User: What surface does this minibinder cover on its target, an L,D-TPase catalytic domain-containing protein from Nostoc?

Target: MASSMAKETPIYSAVVSTDTRSEVNQTVSTSPSTPSNIIQPQETVNKKYLLLNLSDRRVYVYKDGKLQASYPVAIGRSGWETPTGTFAVINMEQNPIWQNPFTQEIIPAGSQNPLGVAWIGFLSNGGAEIGFHGTTNEKLIGQAVSHGCVRMRNQDILKLYQQVTIGMPVKVVP

Starting binder, 75 residues: MSKKEKIEKLKKESKEIYEKAEKLLKENGLEGEFIMFLDYLQDYADYGYLENLEEAEEALEELEEQYKILKEVIQ

Modelled complex:
Amino acid sequence: MASSMAKETPIYSAVVSTDTRSEVNQTVSTSPSTPSNIIQPQETVNKKYLLLNLSDRRVYVYKDGKLQASYPVAIGRSGWETPTGTFAVINMEQNPIWQNPFTQEIIPAGSQNPLGVAWIGFLSNGGAEIGFHGTTNEKLIGQAVSHGCVRMRNQDILKLYQQVTIGMPVKVVP
Amino acid sequence: MSKKEKIEKLKKESKEIYEKAEKLLKENGLEGEFIMFLDYLQDYADYGYLENLEEAEEALEELEEQYKILKEVIQ
Repeated sequence: MASSMAKETPIYSAVVSTDTRSEVNQTVSTSPSTPSNIIQPQETVNKKYLLLNLSDRRVYVYKDGKLQASYPVAIGRSGWETPTGTFAVINMEQNPIWQNPFTQEIIPAGSQNPLGVAWIGFLSNGGAEIGFHGTTNEKLIGQAVSHGCVRMRNQDILKLYQQVTIGMPVKVVP
Repeated sequence: MSKKEKIEKLKKESKEIYEKAEKLLKENGLEGEFIMFLDYLQDYADYGYLENLEEAEEALEELEEQYKILKEVIQ
């Protein structure tokens, strides 16, 4: 299972469910299927996005151009840089399970799981994924030490998780 | 040798094993596929023994076992 070798960018092997059921029509402010013919007078949709600034080693949550929160992160190390660009949240999972691809041991959510308490993916390349996740080792937060993924303190990624939805923009800058 | 000196020696050995694992995966074109495994090993190499000698010894033993299994699978 986890030994897929198609691309250089790895997959974590333990994302087991997408039990987040988004509304088929994710209109945040308008609802064309409302029982009454409700028409929004203007587009007042708040634009929310994540800015990951690699030189700051921080992720910022913005809404309508205003900073809502920021959190320190660990990022990819030299030779394993976190990719820059514009992405979107593609999957999310609380309490992920991780399978060690060499021993085949299934590590449940908890203190020994390298994904920590949550996962928010924003880049998938032939089965390999990059995302934000928690960590078992919060002492490394703020450093360029990962192999591409963005590590967060577990309490911070839980806060970020509540602010993020599938499709939300993720901009990664140097 | 002092307790602190023993811990630093074990830390150096653990780091060397971690770096061998990273290099082995990179040389076989597998570095991207197994980044979470490398992060898992990094926890033992960087933090598993900072607090006391027993933890340092346990971290090294875990790294040695994981690396042994990695080599067997890659070979």

Advisor: It covers a patch of loops and strands. The binder's second helix lies between the target's hydrophobic W98, P114 and L115 and its polar H147 and R151. The first helix reaches target R77 and W80, and the third rests on target F102. All structures and effects on binding here are a prediction model's presumably reasonable guesses, not measurements.

User: What do F34Y, I35Q and D46E do to the starting binder?

Advisor: Their predicted effect is positive, making this design the running best. Q35 trades isoleucine's packing on target W80 and H147 for a hydrogen bond to the target's E129 backbone. Y34 stays against target P101 and F102, and E46 is peripheral. The new bond may help, but no mutation is isolated.

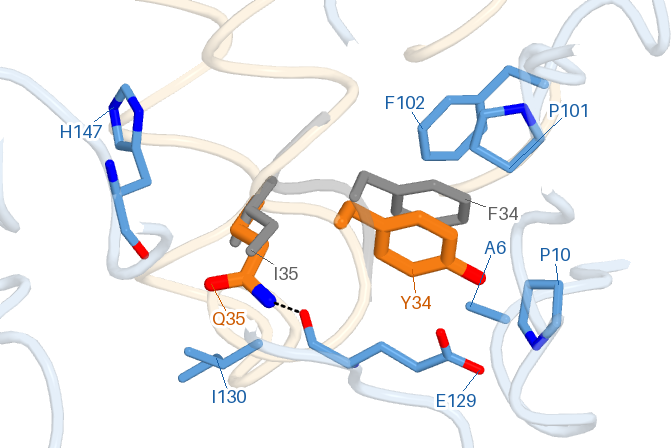
I35Q and F34Y near target P101, F102, E129 and H147, with old side chains gray, new ones orange and target residues blue. These views use one predicted model apiece and draw its polar contacts as dashes; the text goes by what most predictions agree on, which may be fewer bonds.

User: And adding M36I and L70M?

Advisor: The pair is predicted to be advantageous, and both carry forward. I36 keeps methionine's contacts with target W98, P114, L115 and H133, exchanging Y12 for C149. A compact, branched side chain may suit that hollow. M70 meets target F102, as leucine does.

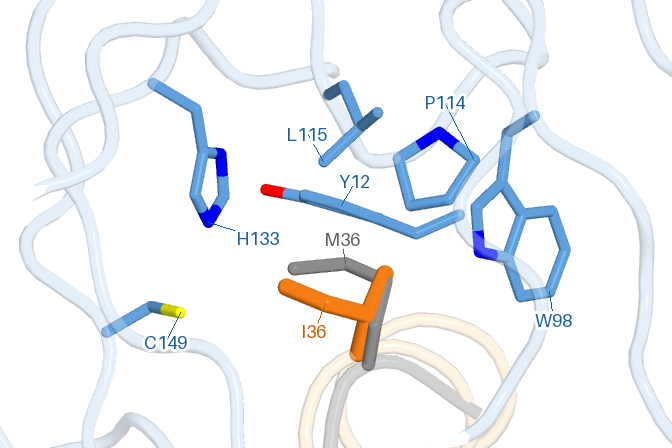
M36I among target W98, P114, L115, H133 and C149.

User: What about Y34W, F37I and I69S?

Advisor: They are predicted to be severely damaging, so the running best stands. W34 keeps tyrosine's partners, but I37 loses target N100 and S69 loses target T103. The two smaller side chains plausibly leave this target loop less well covered.

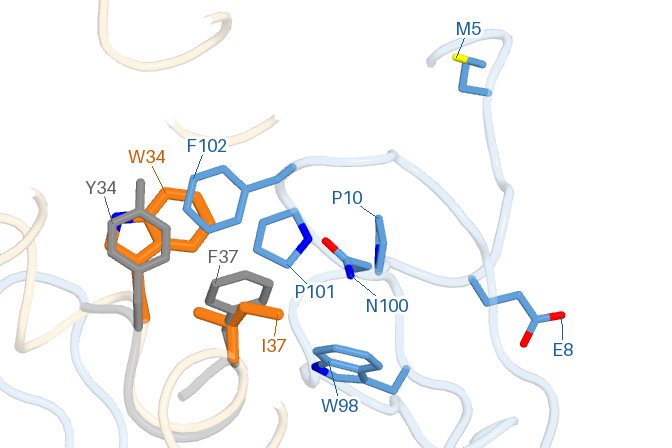
F37I and Y34W beside target W98, N100, P101 and F102.

User: How do E22D, G32Y and E33D fare?

Advisor: The predicted effect is negative, and they are dropped. Binder E22 forms a salt bridge with target R77 and a hydrogen bond with H147, which the shorter aspartate hardly reaches. Glycine's backbone hydrogen bond to target A128 also goes, as does E33's contact with target G127. Any of these losses could matter.

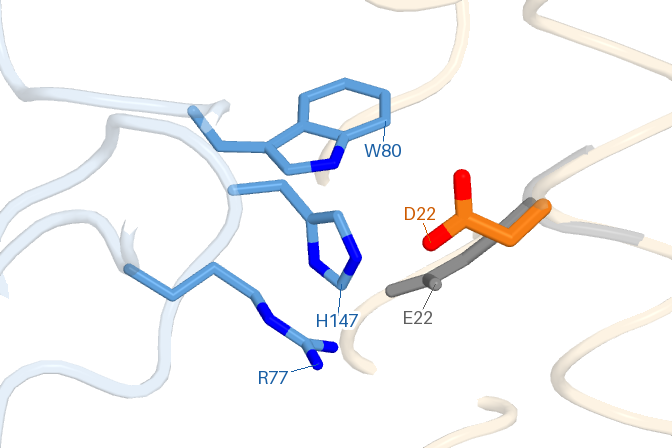
E22D with target R77, W80 and H147.

User: What happens with E33Y, D39Y and M70W?

Advisor: The predicted effect is strongly negative, and none is kept. The binder cannot be placed reliably, so its new contacts are unknown. In the running best, D39 hydrogen-bonds to target H147 and pairs with R151's positive charge. Losing that small carboxylate is one possible cause.

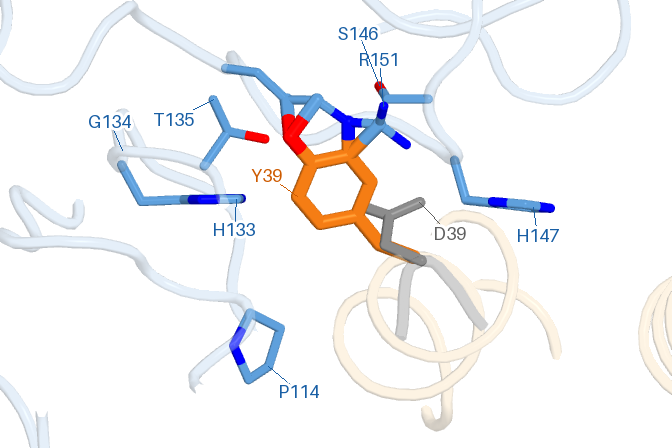
D39Y and the target site around H133, H147 and R151.

User: And Y47F with M70L?

Advisor: This combination is predicted to be damaging and is set aside. F47 still touches target L140 and adds a backbone hydrogen bond to N137, while L70 still meets target F102. Binder E33 and I74 lose contacts elsewhere, but the mutated positions themselves explain little.

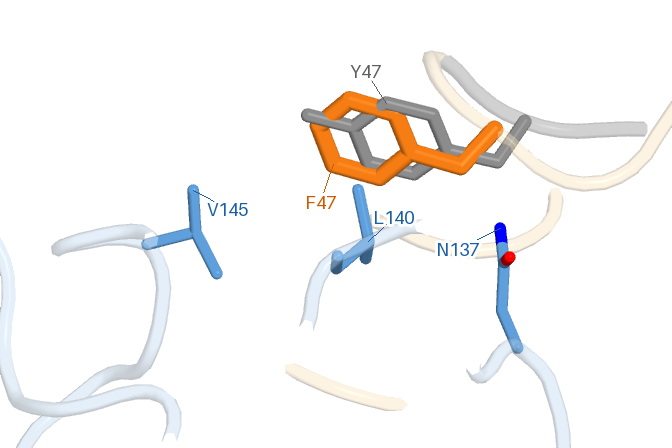
Y47F near target N137, L140 and V145.

User: What do E31F, D39F and I69L give?

Advisor: A strongly negative predicted effect, leaving the running best unchanged. F39 lies against target P114, H133, T135 and R151, but cannot supply aspartate's hydrogen bonds or salt bridge. L69 largely withdraws from target F102 and T103, while F31 adds target H147 to its W80 contact. The extra packing apparently fails to offset the losses.

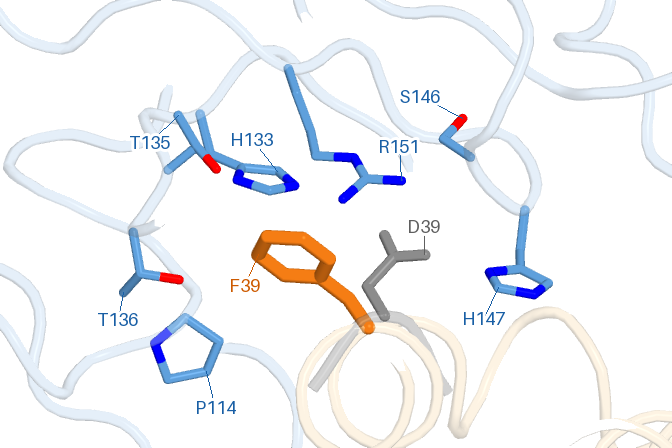
D39F among target P114, H133, T135, H147 and R151.

User: How about L25Y and F37Q?

Advisor: They are predicted to be tolerated, with essentially no change, and are not carried forward. Q37 retains target W98, P101 and F102 but loses N100. Y25 reaches target W80 and F102, where leucine only grazes F102. A gain at one position could be masking a loss at the other.

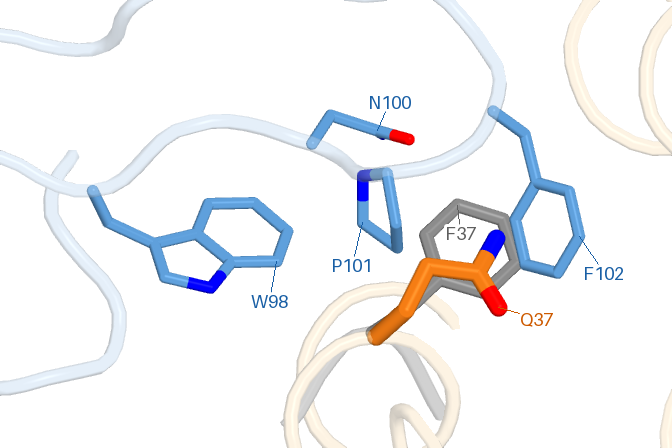
F37Q beside target W98, N100, P101 and F102.

User: What if the mutations are E33H and I36L?

Advisor: Then the predicted effect is negative, and neither stays. Position 33 moves from target G127 to G126, bonding to its backbone. L36 gains target Y12 and W119 but loses P114. Since leucine and isoleucine match in size, shape may matter here, although H33 could also be responsible.

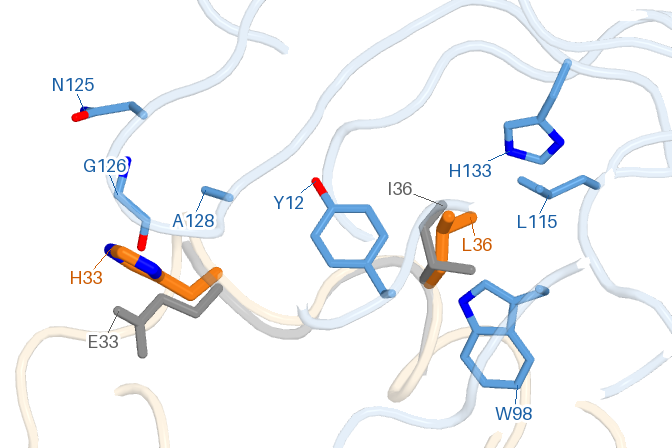
I36L and E33H near target Y12, W98, L115 and G126.

User: And I36N together with Y47F?

Advisor: These are predicted to be damaging, so both are discarded. N36 keeps target W98 and L115 but loses P114, H133 and C149. A polar amide is probably a poor match for this largely hydrophobic hollow. F47 preserves the contact with target L140.

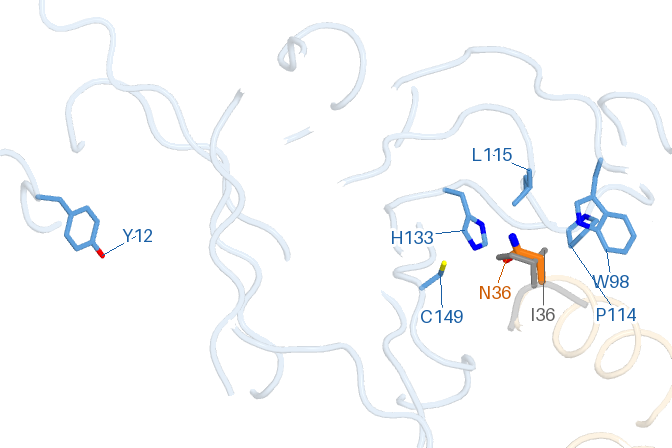
I36N among target W98, P114, L115, H133 and C149.

User: What comes of Q35K, I36Y and V73L?

Advisor: The set is predicted to be highly damaging and is not retained. K35 and Y36 both bond to the target's E129 backbone, but Y36 gives up target P114 and H133, and binder D39 loses its bond to the target's H147 backbone. L73 stays on target F102. The bulky tyrosine may disturb how the helix sits.

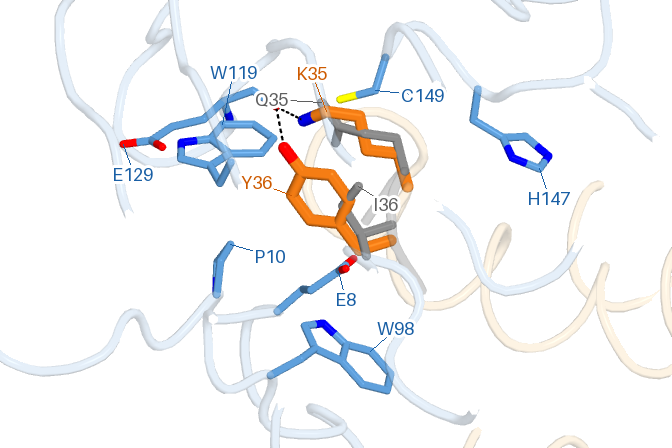
I36Y and Q35K with target W98, W119, E129, H147 and C149.

User: What about M70V and V73K?

Advisor: Their predicted effect is negative, and the running best holds. Both positions still touch target F102, and K73 adds a hydrogen bond to its backbone, while binder Y47 loses target L140. The contacts offer no clear explanation.

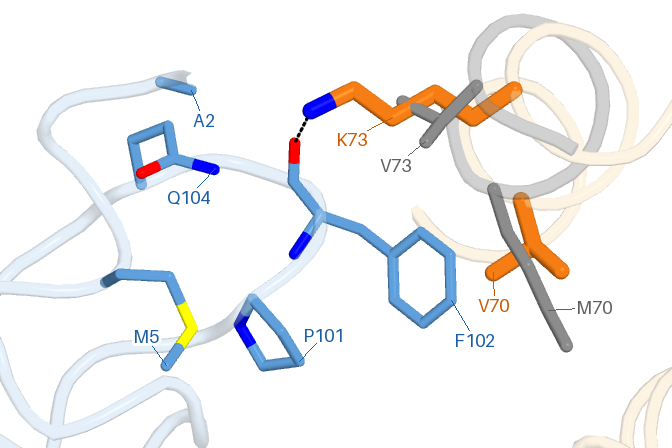
V73K and M70V around target P101, F102 and Q104.

User: How does a design with E22I and F37N do?

Advisor: The mutations are predicted to be very damaging and are left behind. No trustworthy bound arrangement emerges. Isoleucine cannot reproduce E22's polar links to target R77 and H147, and asparagine removes the ring lying against target W98 and F102. Since glutamine at 37 is tolerated alongside L25Y, losing that ring need not be the whole cause.

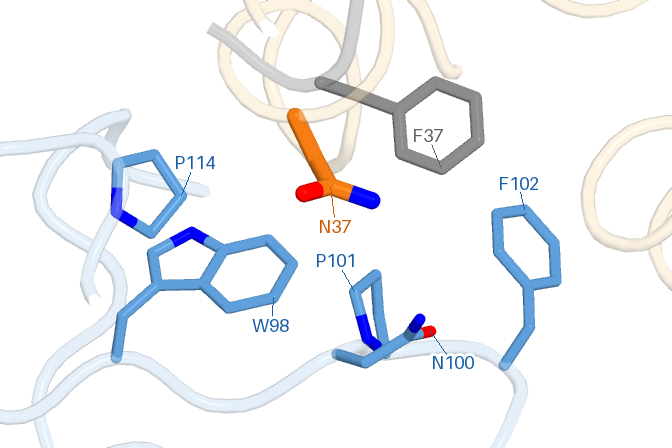
F37N and the target site around W98, N100, P101 and F102.

User: And Y34I, Y40L and D43N?

Advisor: The predicted effect is negative, so none carries forward. I34 keeps target F102 but loses P101, and L40 keeps target W98 but loses P114. N43 preserves the hydrogen bond to target T136. Aromatic rings often stack well on proline, which may be what these aliphatic replacements lack.

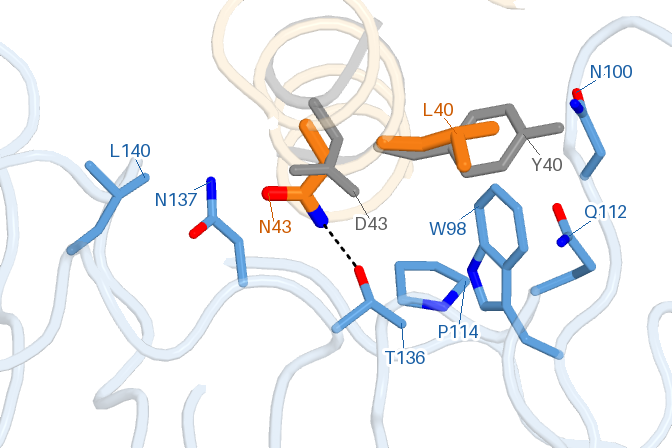
Y40L and D43N near target W98, P114 and T136.

User: What do K26I, E31D and A45L do?

Advisor: Together they are predicted to be advantageous, and this design becomes the running best. I26 takes over lysine's contact with target W80, while D31 pulls back from that ring. Position 45 has no consistent target contact before or after. More hydrophobic surroundings may suit the tryptophan, but the binder also shifts, obscuring the cause.

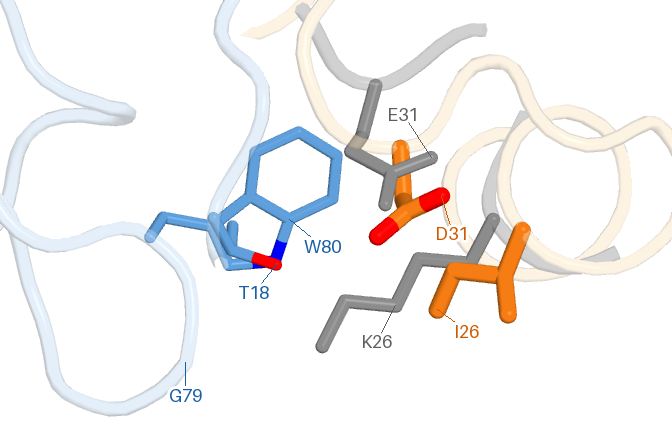
K26I and E31D beside target G79 and W80.

User: What follows from Q35L, Q42P and Q66Y?

Advisor: A strongly negative predicted effect, so they are dropped. The binder's placement is too uncertain to read. In the running best, Q35 lies against target I130 and H147, Q42 hydrogen-bonds to target V145 and R151, and Q66 to target N100. All three amides go, and proline probably strains the second helix.

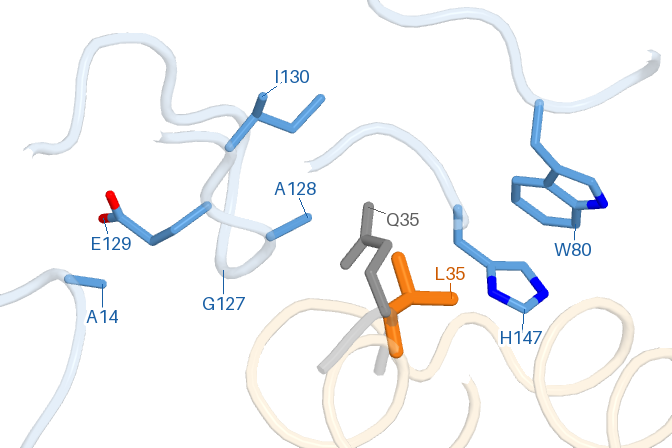
Q35L and the target site around E129, I130 and H147.

User: How about Y18L and Y40F?

Advisor: Their predicted effect is positive, and both join the running best. F40 keeps target W98, I107 and P114, suggesting that the ring suffices without its hydroxyl. L18 gives up a hydrogen bond to target H147, while binder E22 and Q42 gain packing there. Hydrogen bonds to target R151 and T136 also disappear, so the contacts do not fully explain the gain.

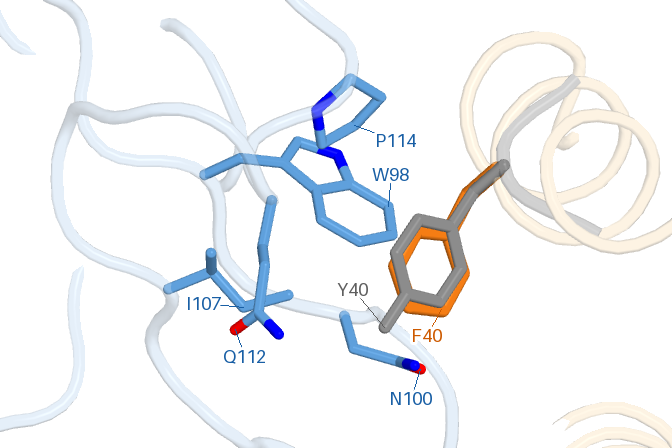
Y40F against target W98, I107 and P114.

User: And D31E, Q35F and L38I?

Advisor: They are predicted to be severely damaging and are not kept. F35 still meets target I130 and H147 but loses A128 and the bond to E129's backbone. I38 loses target W80, which E31 only brushes. Both the missing bond and the reduced packing may contribute.

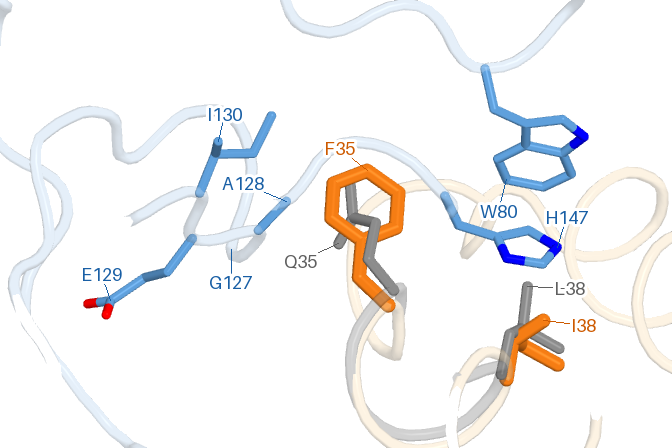
Q35F and L38I near target W80, E129, I130 and H147.

User: Which design is best overall?

Advisor: The one carrying Y18L, K26I, E31D, F34Y, I35Q, M36I, Y40F, A45L, D46E and L70M. Relative to the start, the predicted effect is strongly positive, and the interface is modelled with confidence.

Its sequence: MSKKEKIEKLKKESKEILEKAEKLLIENGLDGEYQIFLDFLQDYLEYGYLENLEEAEEALEELEEQYKIMKEVIQ

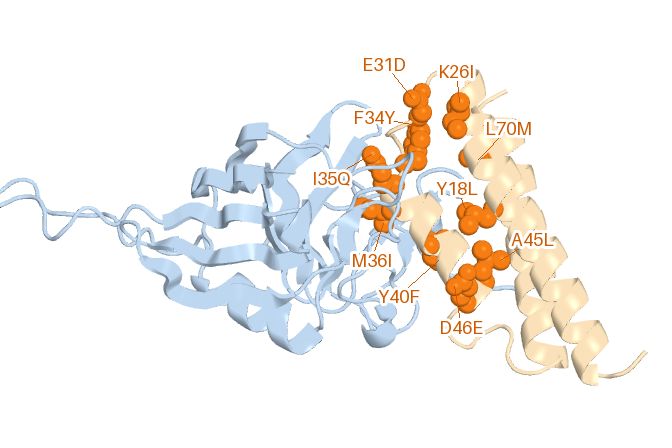
The whole final complex, with the target pale blue, the binder pale orange and side chains that differ from the start as orange spheres.

User: So what does this target want from a binder?

Advisor: Because the mutations come in groups, individual preferences are inferences. The predictions favor a second helix with a hydrophobic patch: compact I36 against target W98, P114 and L115, an aromatic ring at 40 against target P114, and L38 on target W80, joined there by I26 from the first helix. Around target F102, they favor aromatic Y34 and nonpolar I69, M70 and V73, with F37 fitting but perhaps replaceable.

They also favor specific polar partners: D39 for target H147 and R151, the reach of E22 for target R77, and Q35 and Q42 for the target backbone at E129 and V145. They disfavor designs with aromatics at 35 or 39, leucine, asparagine or tyrosine at 36, a shorter or nonpolar residue at 22, or proline within the second helix.